# Substitutions in a minibinder against a DUF503 domain-containing protein

Target, a DUF503 domain-containing protein from the Terrabacteria group: MPAFVGLLTIDLQIPGASTLKQKRSAVKSLRERLVRQFSASVAETDQLDDPRRATLAVACVSGDKKHVEKVLANIEAAACRDRDVIVEGAFAEIL

Starting binder, 64 residues: GEEDRYISLEGFSPEQLELFKLVYEKLKEYVEEKKKKGEPVSDSAEKILEAMADAVEEERERRQ

Modelled complex:
């Protein structure tokens, strides 16, 4: 059975954070929500030492390519709705 | 900081574990094929693959 993996890279700004601890708390909350809502794998992959920025990588899988595309779009939309972060950019690819 | 890269499999249902393993296997194949061909691999793909591999090893150790 064919399976499609989607990878979404999300660049975030955390305007309310002035320390790394505050940034990490906001990012952790968002990550946990995305994992719970979408059954996705999520990791912070860049800008780990910047108190106001983060880069997340999100992976998901389905046997339907259009479904993967929809899930990635919904993940990006959920990140855009988060009250503590600003999505500066997102890049999706089907592997 | 490494807790932010961390993926935990604790509490996953059998269905969730099956999906996780499928993503892990497909991503691993993708990265290996790109490297074989000398083609670039995104930093995000490599780093999430590493986090997934760490999660598998941690879960194996927890079950011992």
């Amino acid at each position: 059975m064919p399976a499609f993996v989607g990878l979404l890279t999300i660049d975030l700004q955390i305007p309310g954070a002035s320390t790394l601890k505050q940034k990490r708390s906001a990012v952790k909350s968002l990550r946990e929500r995305l994992v719970r809502q979408f059954s996705a794998s999520v990791a912070e992959t860049d800008q780990l030492d910047d108190p106001r920025r983060a880069t997340l990588a999100v992976a998901c899988v389905s046997g339907d390519k259009k479904h993967v595309e929809k899930v990635l779009a919904n993940i990006e939309a959920a990140a855009c709705r988060d009250r503590d972060v600003i999505v500066e950019g997102a890049f999706a690819e089907i592997l | 900081g490494e807790e932010d890269r961390y993926i935990s499999l604790e509490g996953f249902s059998p269905e969730q574990l099956e999906l996780f393993k499928l993503v892990y296997e497909k991503l691993k194949e993708y990265v290996e094929e790109k490297k074989k061909k000398g083609e670039p691999v995104s930093d995000s793909a490599e780093k999430i693959l590493e986090a997934m591999a760490d999660a598998v090893e941690e879960e194996r150790e927890r079950r011992q």

The site was a largely nonpolar face of the target's strands, including V5, L7, A57, A59 and V61, with polar groups at T9, S41 and T45. Both binder helices lay against it, while the binder's N-terminal loop reached R24 and R31 in a helical part of the target. All structures and binding effects were computed from models, not measured. Each mutant was built on and compared with the current lead, initially the starting binder.

1. K26R/S44D/K47Y was predicted to weaken binding greatly. Binder K26 had rested against target A3 and V5, while binder S44 and K47 had hydrogen-bonded to target T9 and the target T45 backbone, respectively. Disrupting those bonds may have mattered, but the mutant could not be placed reliably and no substitution could be singled out.

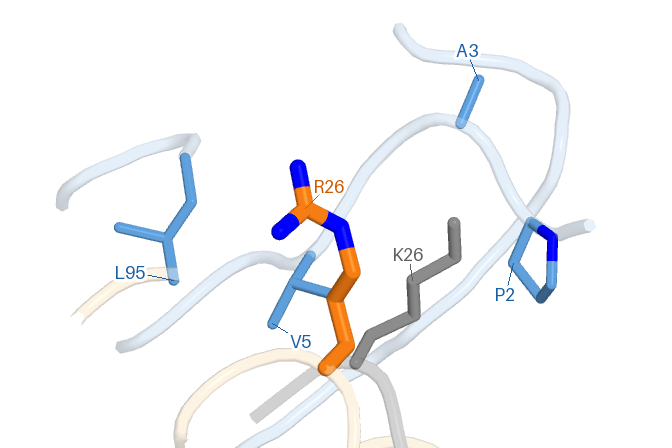
K26R is shown near target P2, A3, V5 and L95, with the old side chain gray, the new one orange and target residues blue. Each close-up shows one of several predicted models, with close polar atoms joined by dashes; some don't hold up in repeat predictions, and the text doesn't count them.

2. D4N/I7A was computed to be strongly unfavorable. Binder D4, in the N-terminal loop, had formed a salt bridge with target R24, and binder I7 had grazed target V42. Neutral asparagine cannot keep that charge pairing, a plausible cost, although no dependable model of the complex emerged.

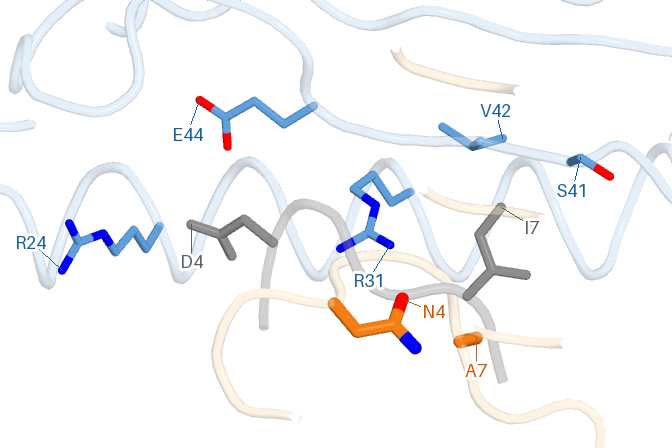
D4N/I7A is overlaid on the earlier design's pose, beside target R24, R31, V42 and E44.

3. With I7F/A45V/I48L, predicted binding was weaker. Binder F7 spread across target S41, V42 and A43, but binder L48 kept only target A57 of the isoleucine's partners, and binder V45 still scarcely reached target L7. The binder D4 salt bridge and hydrogen bonds to target R31 and T9 disappeared, perhaps outweighing new bonds to target E93 and T45.

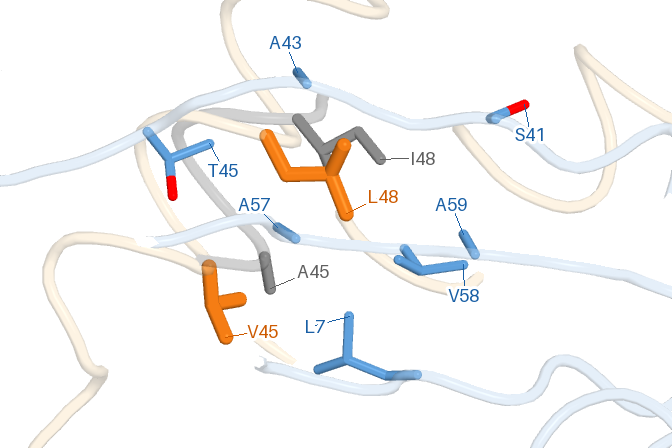
I48L and A45V are shown with target L7, S41, A57 and V58.

4. V23R was expected to reduce affinity sharply. Binder V23, on the first helix, had sat against target C60 and V61. The long, charged arginine may have been hard to accommodate in this design, but the modelled arrangement was too uncertain to tell.

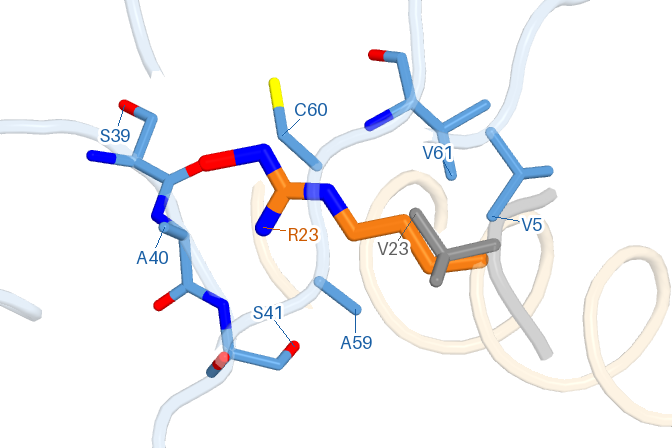
V23R is shown among target S39, S41, C60 and V61.

5. Y30V/A45L was predicted to weaken binding. Binder V30 still met target L95, and the larger binder L45 only brushed target L7 and L95. Binder L27 gained target V5 while binder L22 lost target V61, an exchange that did not clearly explain the result.

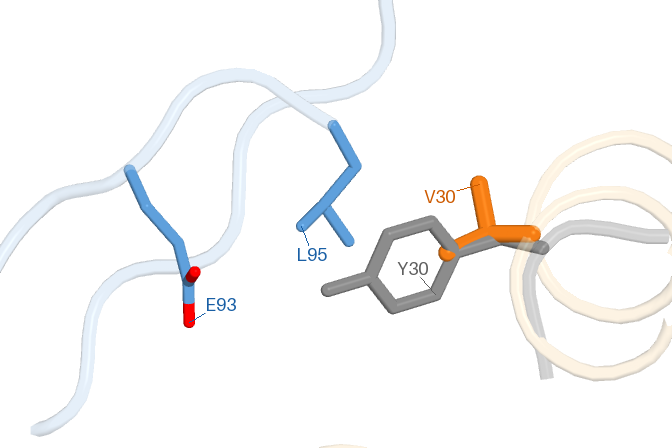
Y30V is shown beside target E93 and L95.

6. For Y6Q/A45I, predicted binding was much weaker. Binder Y6 had hydrogen-bonded through its backbone to target R31, and binder A45 had lightly touched target L7. No trustworthy placement was found. Every mutant enlarging binder A45 had fared poorly, hinting at limited room, though each carried other substitutions.

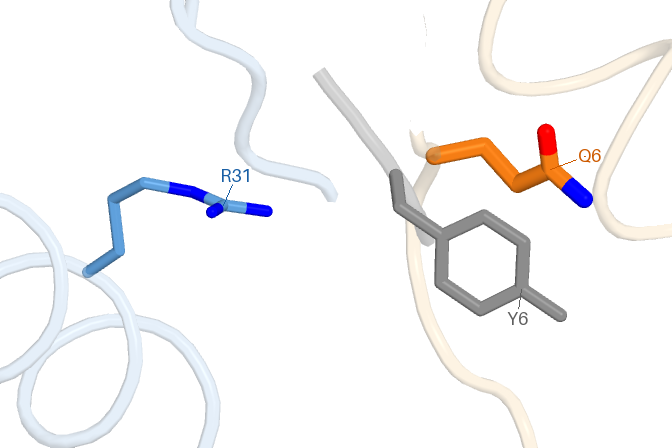
Y6Q is overlaid on the earlier design's pose, near target R31.

7. I48L/E59D was computed to be favorable and became the current lead. On the second helix, binder L48 retained target A57 but gave up target S41 and V58, while binder position 59 had no lasting contact before or after. The contacts did not explain the gain. I48L had also appeared in mutant 3, so its companions apparently mattered.

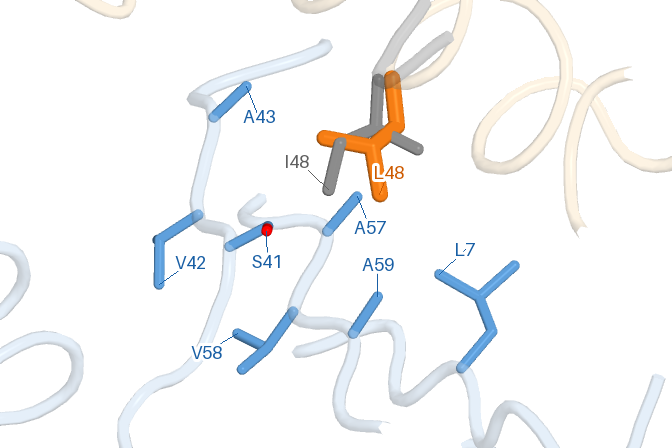
I48L is shown with target S41, A43, A57, V58 and A59.

8. Y6E was expected to enhance affinity and was carried forward. The backbone hydrogen bond to target R31 faded to a glancing contact, and binder R5 lost target L48. Glutamate may have suited the positive charge around target R24 and R31, although it formed no salt bridge.

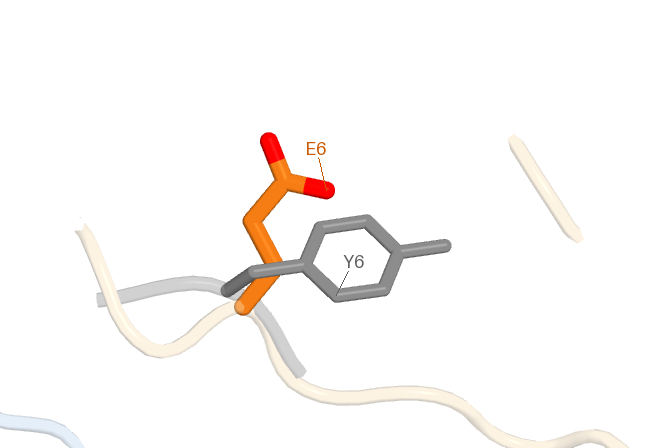
Y6E is shown with no target residue close enough to draw.

9. V23R/Y30K/S44A made predicted binding far weaker. Binder R23 hydrogen-bonded to target S41 and the target S39 backbone, and binder K30 reached target V5 as well as L95. However, binder A44 lacked the hydroxyl needed to keep the serine's bond to target T9. That loss may have contributed, as may the cost of fitting arginine into the interface.

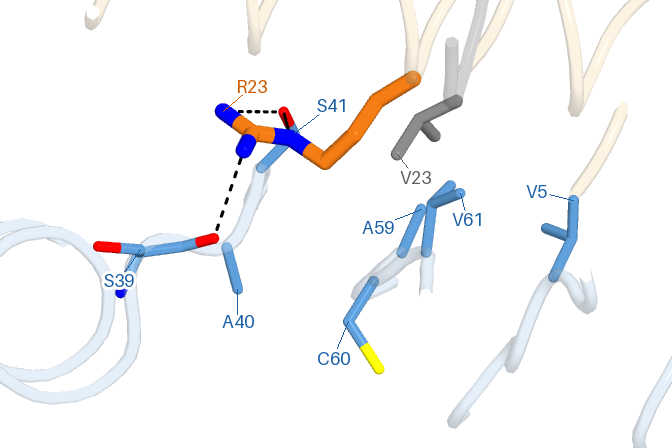
V23R is shown near target S39, A40, S41 and V61.

10. V23F/K26Q was computed to be highly unfavorable. In the current lead, binder V23 contacted target V61, and binder K26 lay against target A3 and V5. A bulky ring may have crowded this patch, but the mutant's position on the target remained unresolved.

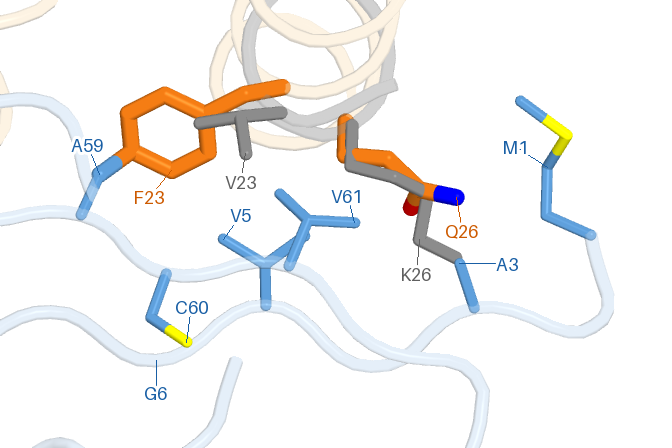
V23F/K26Q is shown with target A3, V5, A59 and V61.

11. L22Y/V23R/S42P was predicted to weaken binding severely. Binder L22 and V23 had both leaned on target V61, while binder S42, in the loop between the helices, had skimmed target L7 and E93. Without a reliable complex the cause was unclear, though mutant 4 made V23R a suspect.

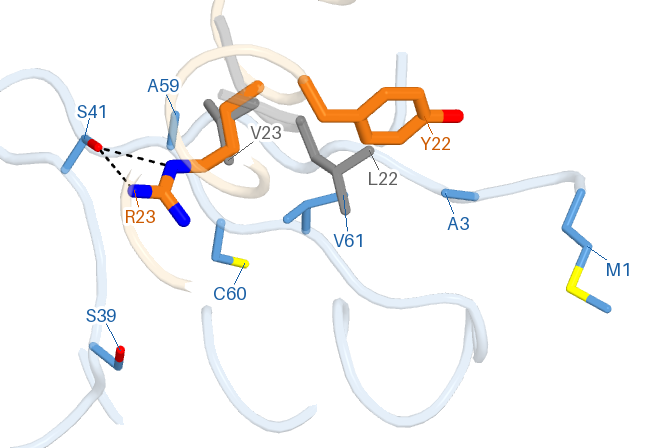
V23R and L22Y are shown near target A3, S39, S41 and V61.

12. V23R/K26M was expected to reduce affinity substantially. Binder R23 again bonded to target S39 and S41, binder M26 preserved the contacts with target A3 and V5, and binder L48 added target V58 and A59. These gains did not account for the outcome; partly burying a charge may have cost more than they returned.

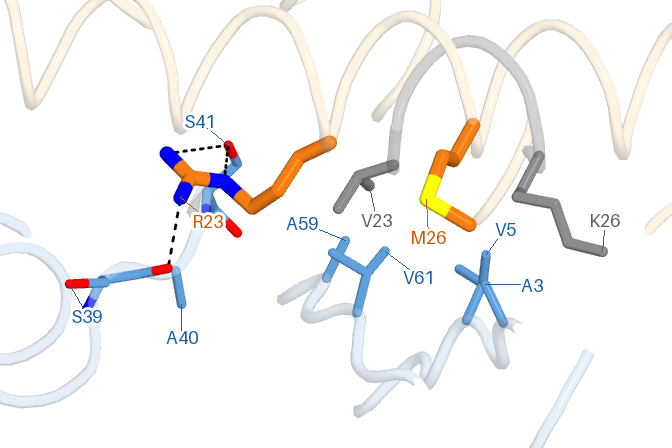
V23R/K26M is shown with target A3, V5, S39, S41 and V61.

13. With E3S/Y30K/S42P, predicted binding was stronger, and this mutant became the current lead. Binder E3's salt bridge to target R24 was lost, but binder K30 added target V5, and binder P42 settled against target L7 and L95. Binder K26 also shifted from target V5 to V61. The proline ring and lysine's hydrocarbon stem plausibly covered this nonpolar patch better, though no substitution was tested alone.

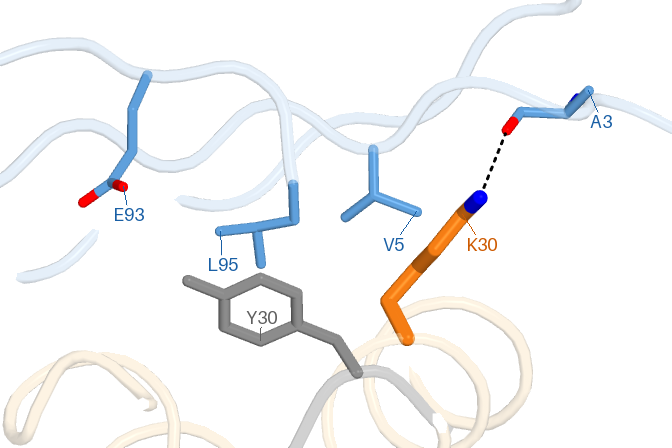
Y30K is shown beside target A3, V5, E93 and L95.

14. V23R left predicted binding about the same and was not kept. Arginine gave up the valine's contact with target A59, retained target V61, added target A40 and hydrogen-bonded to target S39 and S41. Binder F20 also gained target S41. Similar bonds had formed in mutants 9 and 12, so the new tolerance probably came from the surrounding sequence.

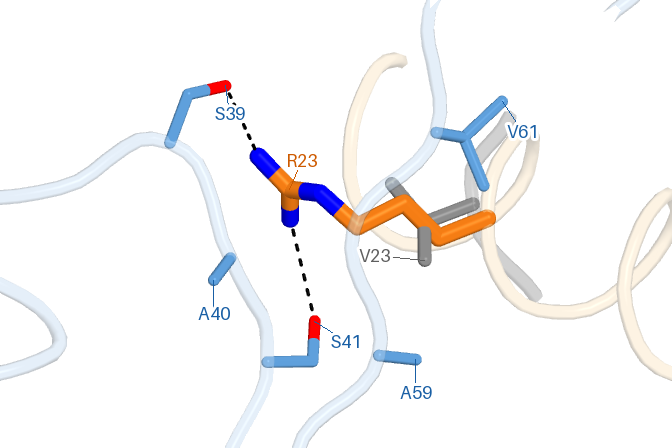
V23R is shown among target S39, A40, S41, A59 and V61.

15. L27F/P42R was computed to be very unfavorable. Binder F27 extended beyond target V5 to target A59 and L95, while binder R42 exchanged target L7 and L95 for target F91. Binder V23 lost target A59, and a new salt bridge between binder K34 and target E93 did not rescue the mutant. Crowding by phenylalanine or loss of the proline's fit could have been responsible.

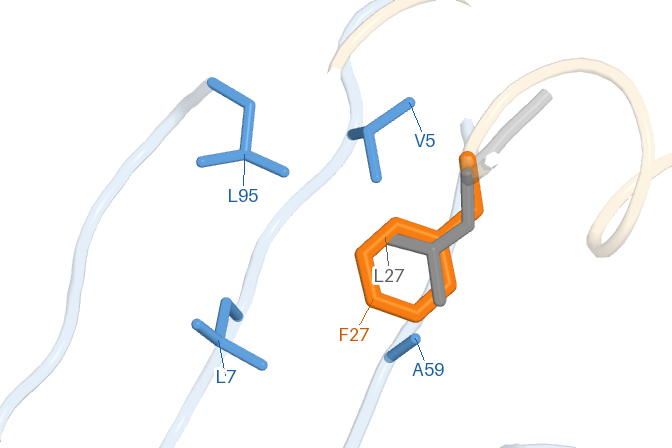
L27F is shown with target V5, L7, A59 and L95.

16. G1S/V23R/K26M was predicted to strengthen binding and became the current lead. Binder R23 made the same contacts as in mutant 14, and binder position 1 still had no persistent partner. Where binder K26 had pressed against target V61, methionine only grazed target P2, V5 and V61. Removing a positive charge one helical turn from the arginine may have helped, but G1S was not tested separately, and mutant 12 suggested that the pair depended on its background.

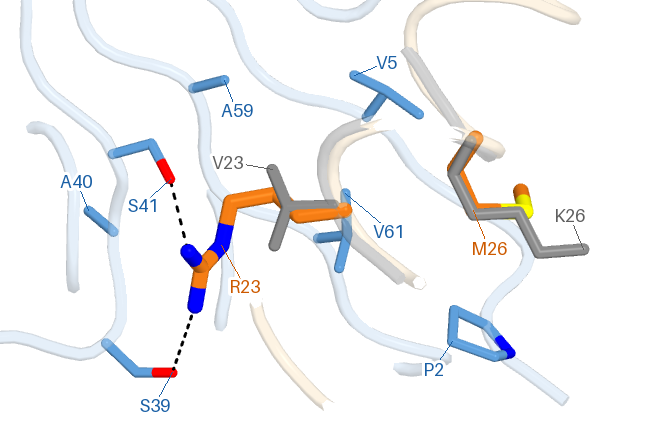
V23R/K26M is shown near target P2, V5, S39, S41 and V61.

17. L22Y/V31I was expected to leave affinity essentially unchanged and was not adopted. Binder position 22 traded target P2 for target V61, apparently an even exchange, and binder position 31 made no sustained contact with either side chain.

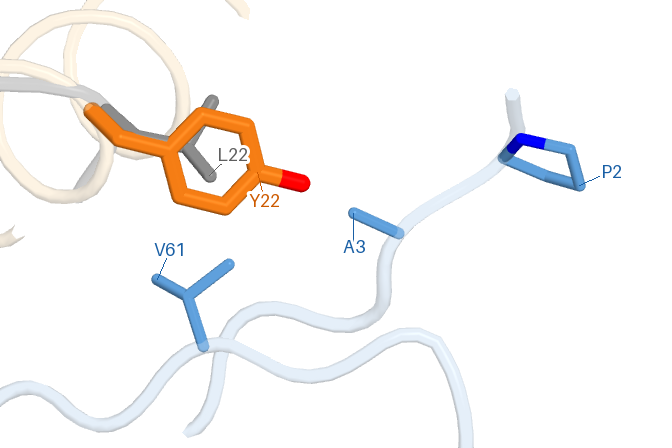
L22Y is shown beside target P2, A3 and V61.

The best design overall was mutant 16, which carried G1S/E3S/Y6E/V23R/K26M/Y30K/S42P/I48L/E59D relative to the start. Its predicted binding was far stronger than the starting binder's, and its interface was modelled with confidence.

Final sequence: SESDREISLEGFSPEQLELFKLRYEMLKEKVEEKKKKGEPVPDSAEKLLEAMADAVEEDRERRQ

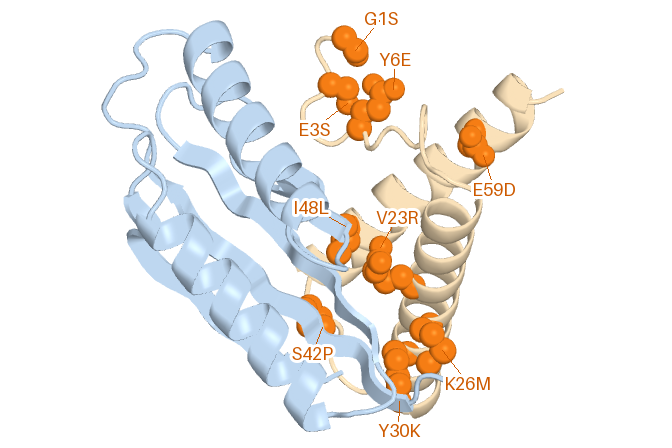
The final complex is shown with the target pale blue, the binder pale orange and side chains that differ from the start as orange spheres.

The predictions favored moderately sized nonpolar groups across the target's strands. Binder L48 covered target A43, A57, V58 and A59, while binder P42, A45 and the stems of binder K30 and K34 shared the patch formed by target V5, L7 and L95. Around these, the favored designs kept specific polar partners: an acid at binder position 4 for target R24, a hydroxyl at binder position 44 for target T9, and lysine at binder position 47 for the target T45 backbone. Glutamate at binder position 6 was the only substitution computed to be favorable on its own.

Arginine at binder position 23 could bond to target S39 and S41, but it was tolerated only after E3S/Y30K/S42P and favored only alongside G1S/K26M; valine was otherwise the safer choice. The predictions disfavored mutants that removed the polar partners at binder positions 4, 44 and 47, enlarged binder A45, replaced binder P42 with arginine, or put phenylalanine at binder positions 7, 23 or 27. Those cautions all came from combined substitutions, and added contacts alone were a poor guide to stronger predicted binding.